Engineer: The target is a PIN domain-containing protein from Cytophagales: MNLVVDTNIVFSAILNTNSRIANILTKPDSGLIFHAPTYLLSELVEHRQKLKKALKLSTSEILELTHLVTHRIHFIEEEQVSSQNWITADQLTAAVDSDDIAFVALALELKCALWTGDKKLQREISDIEILSTNLLEGMIKS

The starting design is a 65-residue minibinder: MRYTEEELHKYAQKFHERFPGLTKEEAEVLFIGGFRAFREETGSRMRPRHFYGYLVNVMEKYLAQ

This is the structural model for those sequences.
Amino acid sequence: MNLVVDTNIVFSAILNTNSRIANILTKPDSGLIFHAPTYLLSELVEHRQKLKKALKLSTSEILELTHLVTHRIHFIEEEQVSSQNWITADQLTAAVDSDDIAFVALALELKCALWTGDKKLQREISDIEILSTNLLEGMIKS
Amino acid sequence: MRYTEEELHKYAQKFHERFPGLTKEEAEVLFIGGFRAFREETGSRMRPRHFYGYLVNVMEKYLAQ
């Protein structure tokens, strides 16, 4: 099953590598194929100091932890998403955070669900399937 | 909105590298001018990196005709 993973899912896994989220991201043979826009990598760089302070880690430690959490994620370049899906995602995210544009665009392109804990996205966007961690776990355990 | 002039120039340069048949000036007019016009006309909140993905695909579709 293909999934797009949002920034906060990755941050949650970095902040707690024993979490349900971290276990799902790092478990081999889960039947899940993770995708993210390269925009997520930019977000990780922008928030690196915040993550370091929260975890009290060195630069090399946070980089290694980030790699552990993200090494199974397929990062998709912006030009691999069609112009129509960029326009549609831009329109769909008008009432939510514009930071979500890239994730919604990729989910439209891949015709797959977006894995997020953001309940506002779940309420406001119906053109793609939005999966919480609880819903995702229920699907893979059955 | 949440972009810098540095990001805008970075992606204008990346756009030129993608379409080397354009001069640097032509690529900058298309990308930077296009980005600013697109945001003004549509109210879009795209960052330069998002617009790069959009514009490359518009350009490729145009050239394939």

Where do they meet?

Analyst: The binder's third helix and the loop before it cover a largely helical site. There the target offers hydrophobic side chains, including Y39, W86, I87 and I101, amid acidic ones such as E77, E78, E79, D90 and D99. Every structure and change in binding described here is computed, not measured.

Engineer: Each variant is compared with its parent, the best design so far. What does H50M do? That third-helix histidine rests against the target's W86.

Analyst: The modelled interface improves, and the mutation is kept. Methionine retains W86 and also reaches the target's I101, so a flexible, nonpolar side chain probably suits this patch.

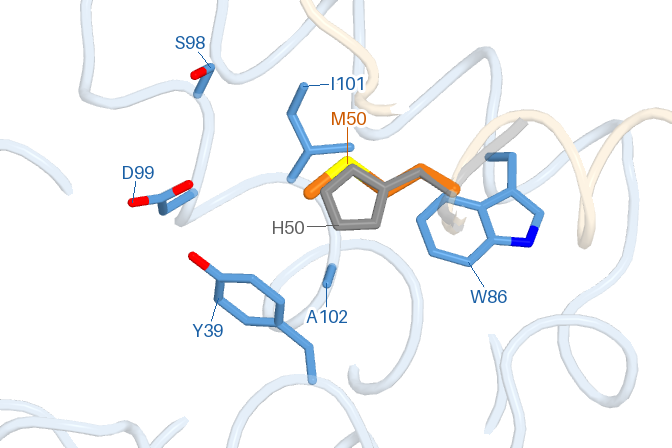
H50M beside target Y39, W86, S98, D99, I101 and A102, with the old side chain gray, the new one orange and target residues blue. These views use one predicted model apiece and draw its polar contacts as dashes; a bond that most other predictions lack is treated as absent in the text.

Engineer: And R49Q? The arginine hydrogen-bonds to target T38 and S42, lies against Y39 and forms a salt bridge with E78.

Analyst: This is expected to be a much stronger binder, and it becomes the parent. Glutamine keeps Y39 and S42 and hydrogen-bonds to E78. Binder R47 gains the target's Y39 and E46, and M50 also reaches Y39, though R45 loses a backbone hydrogen bond to target D90. The shorter side chain may let its neighbours settle in, outweighing the lost salt bridge.

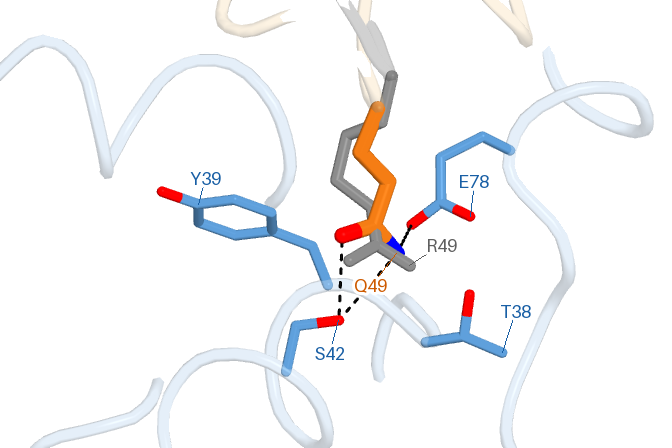
R49Q with target T38, Y39, S42 and E78.

Engineer: What about R2A, R47K, Q49E and V58I together? R2 pairs with target D99, R47 holds Y39 and E46, Q49 bonds to S42 and E78, and V58 grazes S83.

Analyst: The variant underperforms in silico. A2 has no lasting contact, K47 switches to D99, and I58 leans on S83. E49 puts a negative charge beside the target's E78. That repulsion is a plausible cause, but the mutations aren't tested separately.

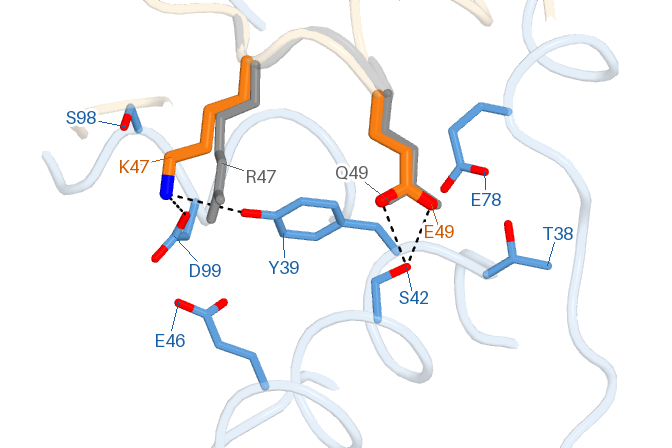
Q49E and R47K near target Y39, S42, E46, E78 and D99.

Engineer: Take F31M, V56Y, N57S and K61E. F31 has no regular target contact, V56 touches E79, N57 bonds to the backbone of E79 and V81, and K61 skims S83.

Analyst: Together they outperform the parent in silico, and all are carried forward. M31 stays out of the interface, Y56 and S57 preserve the old contacts, and E61 hydrogen-bonds to both side chain and backbone of target S83. Binder K14, R18 and Y52 gain polar contacts with target E79. This richer network may explain the gain, though no single mutation can be credited.

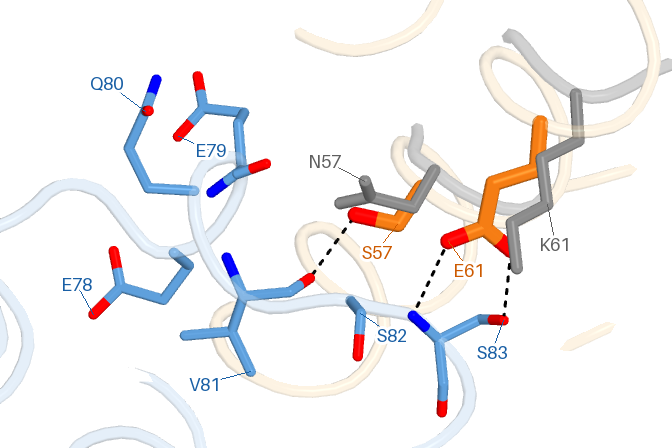
N57S and K61E along target residues E78 to S83.

Engineer: G53, in the third helix, only brushes the target's E78, E79, V81 and W86. How does G53D fare?

Analyst: The modelled interface deteriorates sharply. Aspartate presses against target E78 and W86, with its charge close to both E78 and E79. Binder K14 loses its salt bridges to E77 and E79. Crowding and repulsion probably both contribute.

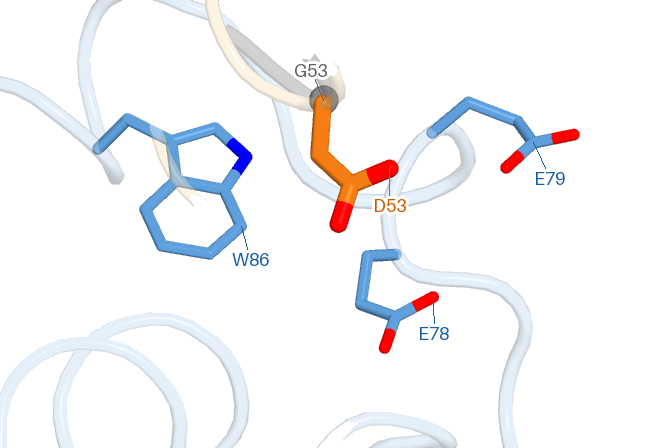
G53D with target E78, E79 and W86.

Engineer: And G53F, an uncharged ring in place of that same glycine?

Analyst: The prediction is a far weaker binder, with no reliable placement on the target. There are no new contacts to interpret, but the ring probably lacks room.

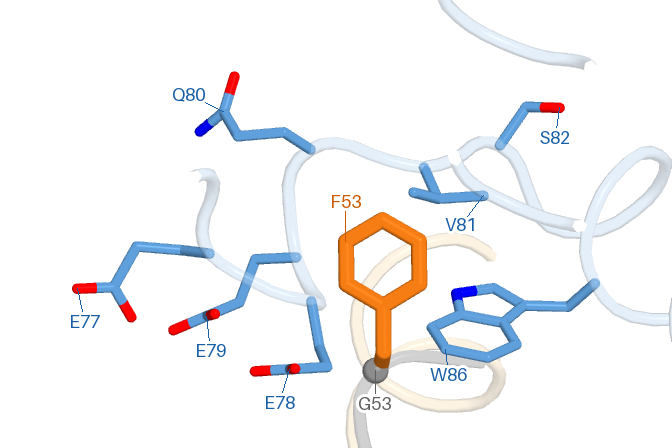
G53F laid onto the parent's pose, near target E77 to S82 and W86.

Engineer: Binder Y52 lies against target E79 and hydrogen-bonds to it. What happens with Y52F?

Analyst: It performs about the same in silico, so the parent stays. The ring still meets E79, suggesting that the hydroxyl adds little.

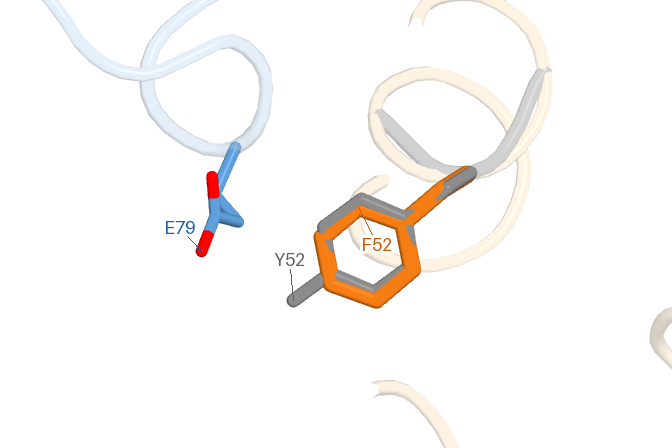
Y52F beside target E79.

Engineer: How about R47V? This loop arginine contacts target Y39 and forms a salt bridge with E46.

Analyst: Predicted binding is essentially unchanged. Valine only grazes Y39, and binder K14 loses target E79, while binder M1 picks up S98 and D99. Either the arginine's contacts are worth little or the new ones compensate.

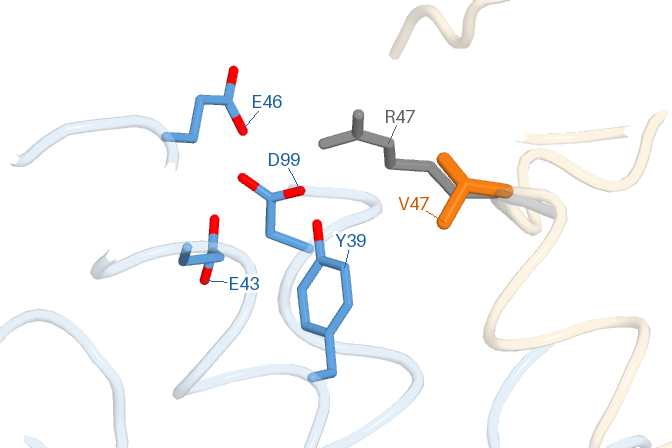
R47V with target Y39, E43, E46 and D99.

Engineer: In the parent, M50 sits among the target's Y39, W86, D99, I101 and A102. What does M50L do?

Analyst: The modelled interface holds level, and methionine stays. Leucine keeps those neighbours except D99, although the bonds from binder K14 to E77 and R47 to Y39 disappear. The patch seems to accept either nonpolar side chain.

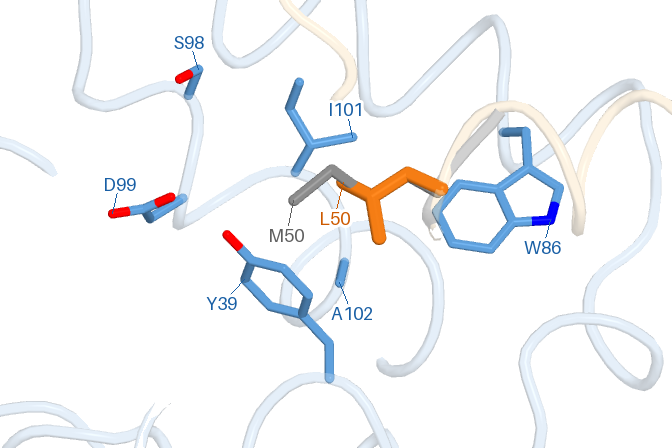
M50L among target Y39, W86, S98, D99, I101 and A102.

Engineer: What of G53L, at the glycine lightly touching target E78, E79, V81 and W86?

Analyst: It underperforms badly in silico, and no dependable bound arrangement emerges. With acidic, aromatic and aliphatic replacements all costly, size is the likely common problem: glycine probably lets the helix lie close to the target.

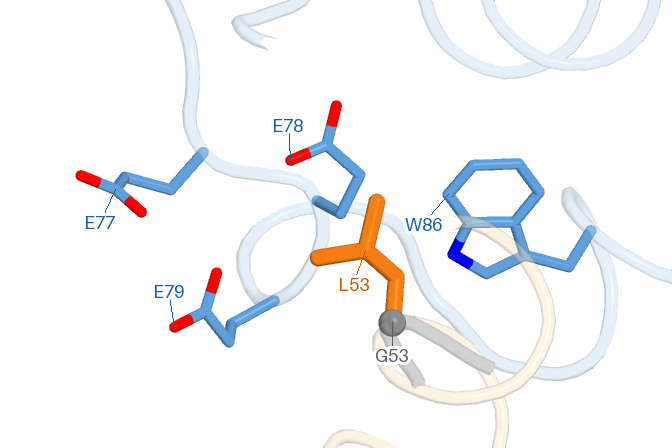
G53L laid onto the parent's pose, near target E77, E78, E79 and W86.

Engineer: Consider R18H, R45N, R47K and E61S. R18 pairs with target E79, R45 bonds to the backbone of T93, A94 and V96, R47 holds Y39 and E46, and E61 bonds to S83.

Analyst: This combination is expected to be a weaker binder. H18 hardly reaches E79, N45 touches S98 without the backbone bonds, and S61 lets go of S83. K47 keeps Y39 but trades E46 for D99. The lost polar contacts probably add up, though their shares can't be separated.

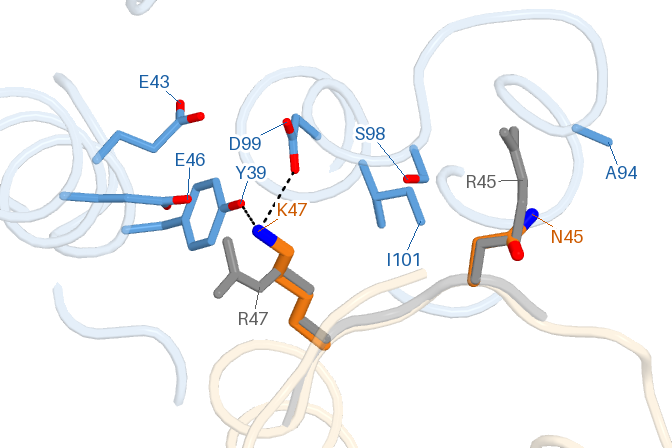
R45N and R47K near target Y39, E46, A94, S98 and D99.

Engineer: And S57H? The serine bonds to the target backbone at E79 and V81 and nestles against S82 and S83.

Analyst: The modelled interface deteriorates. Histidine keeps those contacts, but binder E61 loses its bonds to S83 and K14 its salt bridge to E79. The bulkier ring may disturb the surrounding network.

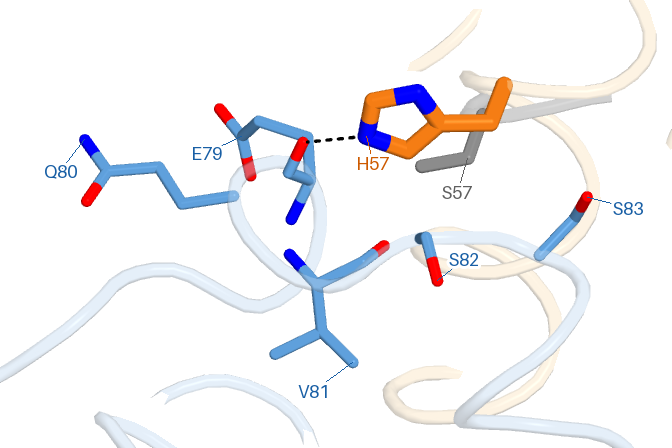
S57H along target residues E79 to S83.

Engineer: Binder V58 makes only glancing contact with target S83. What comes of V58Y?

Analyst: There is no appreciable change in silico, and it isn't adopted. Tyrosine scarcely touches S83 either, so the position seems peripheral.

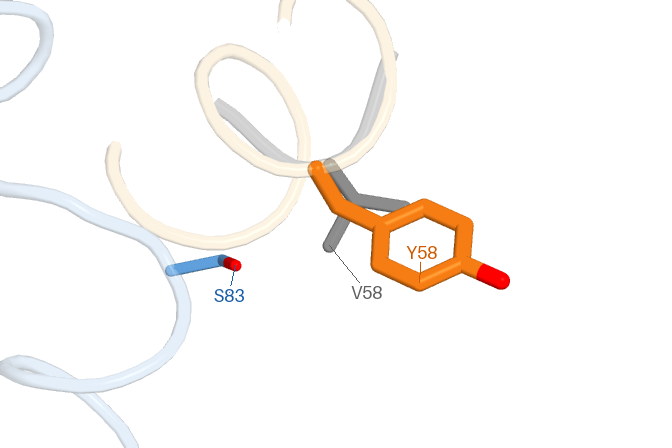
V58Y beside target S83.

Engineer: What if R47W replaces the arginine that holds target Y39 and E46?

Analyst: The variant is expected to bind about as well as the parent, which remains in place. Tryptophan hydrogen-bonds to target S98 and D99 instead, while binder M1 takes over Y39 and E46. As with valine, this region appears able to rearrange.

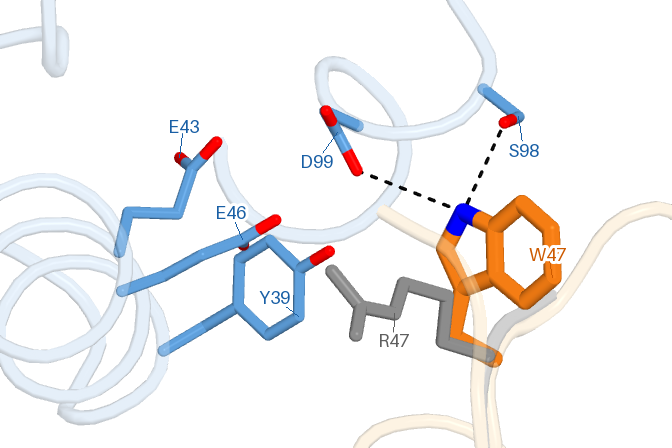
R47W with target Y39, E43, E46, S98 and D99.

Engineer: Binder Y54 lies across the target's S83, W86 and I87. How does Y54S compare?

Analyst: It underperforms in silico. Serine hydrogen-bonds to S83 and still touches W86, but I87 is out of reach. Binder S57 also loses its bond to E79, and E61 its bonds to S83. The ring likely supplies hydrophobic contact and steadies that stretch of helix.

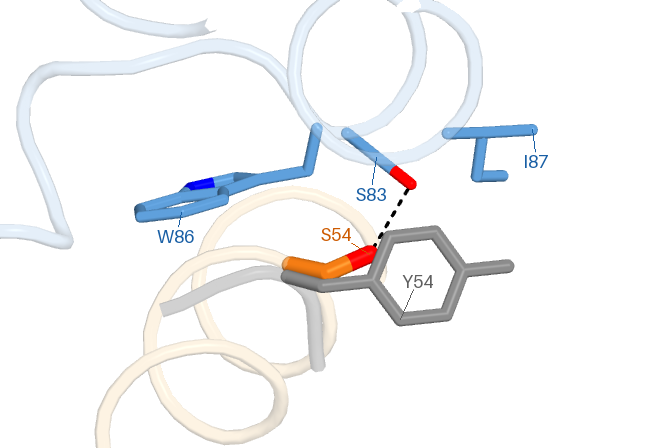
Y54S with target S83, W86 and I87.

Engineer: What about R2L, S44N, R45L and Y52K? R2 pairs with target D99, S44 bonds to D90, R45 grips the backbone at T93, A94 and V96, and Y52 contacts E79.

Analyst: The expectation is a much weaker binder, and its position on the target is uncertain. Leucine can't make the side-chain hydrogen bonds of R45, which may matter, but nothing singles out one mutation.

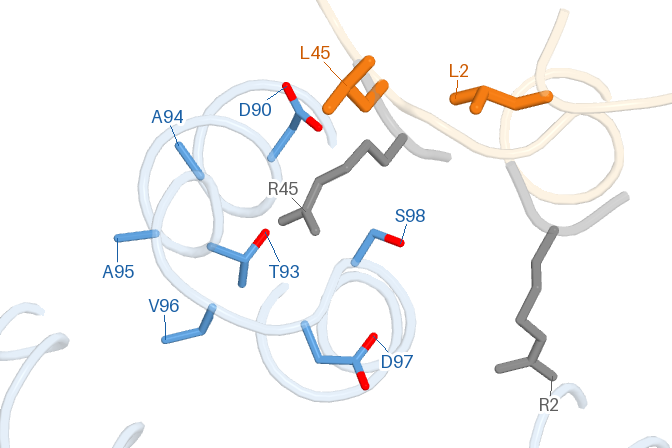
R45L and R2L with target D90 and T93 to S98.

Engineer: Which design comes out best overall?

Analyst: The one carrying F31M, R49Q, H50M, V56Y, N57S and K61E. It far outperforms the start in silico and has a confidently predicted interface: MRYTEEELHKYAQKFHERFPGLTKEEAEVLMIGGFRAFREETGSRMRPQMFYGYLYSVMEEYLAQ

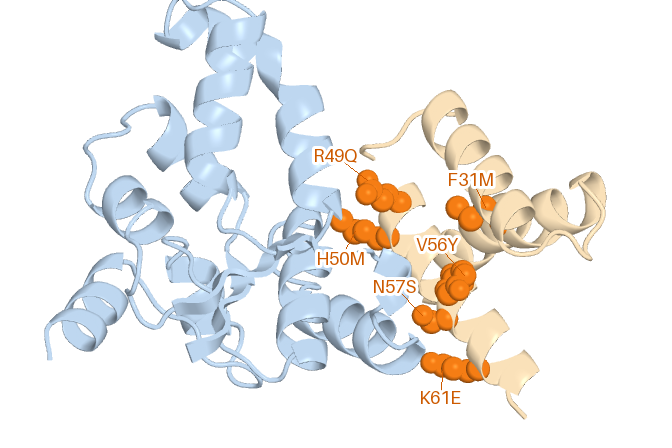
The whole final complex, target pale blue and binder pale orange, with side chains that differ from the start as orange spheres.

Engineer: So what does this target want from a binder?

Analyst: The predictions favor a close-fitting third helix with a nonpolar centre. That means methionine or leucine at binder position 50 against target W86 and I101, tyrosine at 54 over W86 and I87, and glycine at 53. Position 49 does best with neutral glutamine bonding to target S42 and E78, and 57 with serine rather than histidine.

Around that centre, the best model sets binder K14 and R18 against the acidic E77 and E79, R45 against the backbone from T93 to V96, and E61 against S83, though none of these is tested alone. Positions 47 and 58 seem tolerant, and 52 can spare its hydroxyl. The predictions argue against added bulk at 53 or 57, shrinking 54, placing negative charge beside target E78, and removing several polar contacts at once.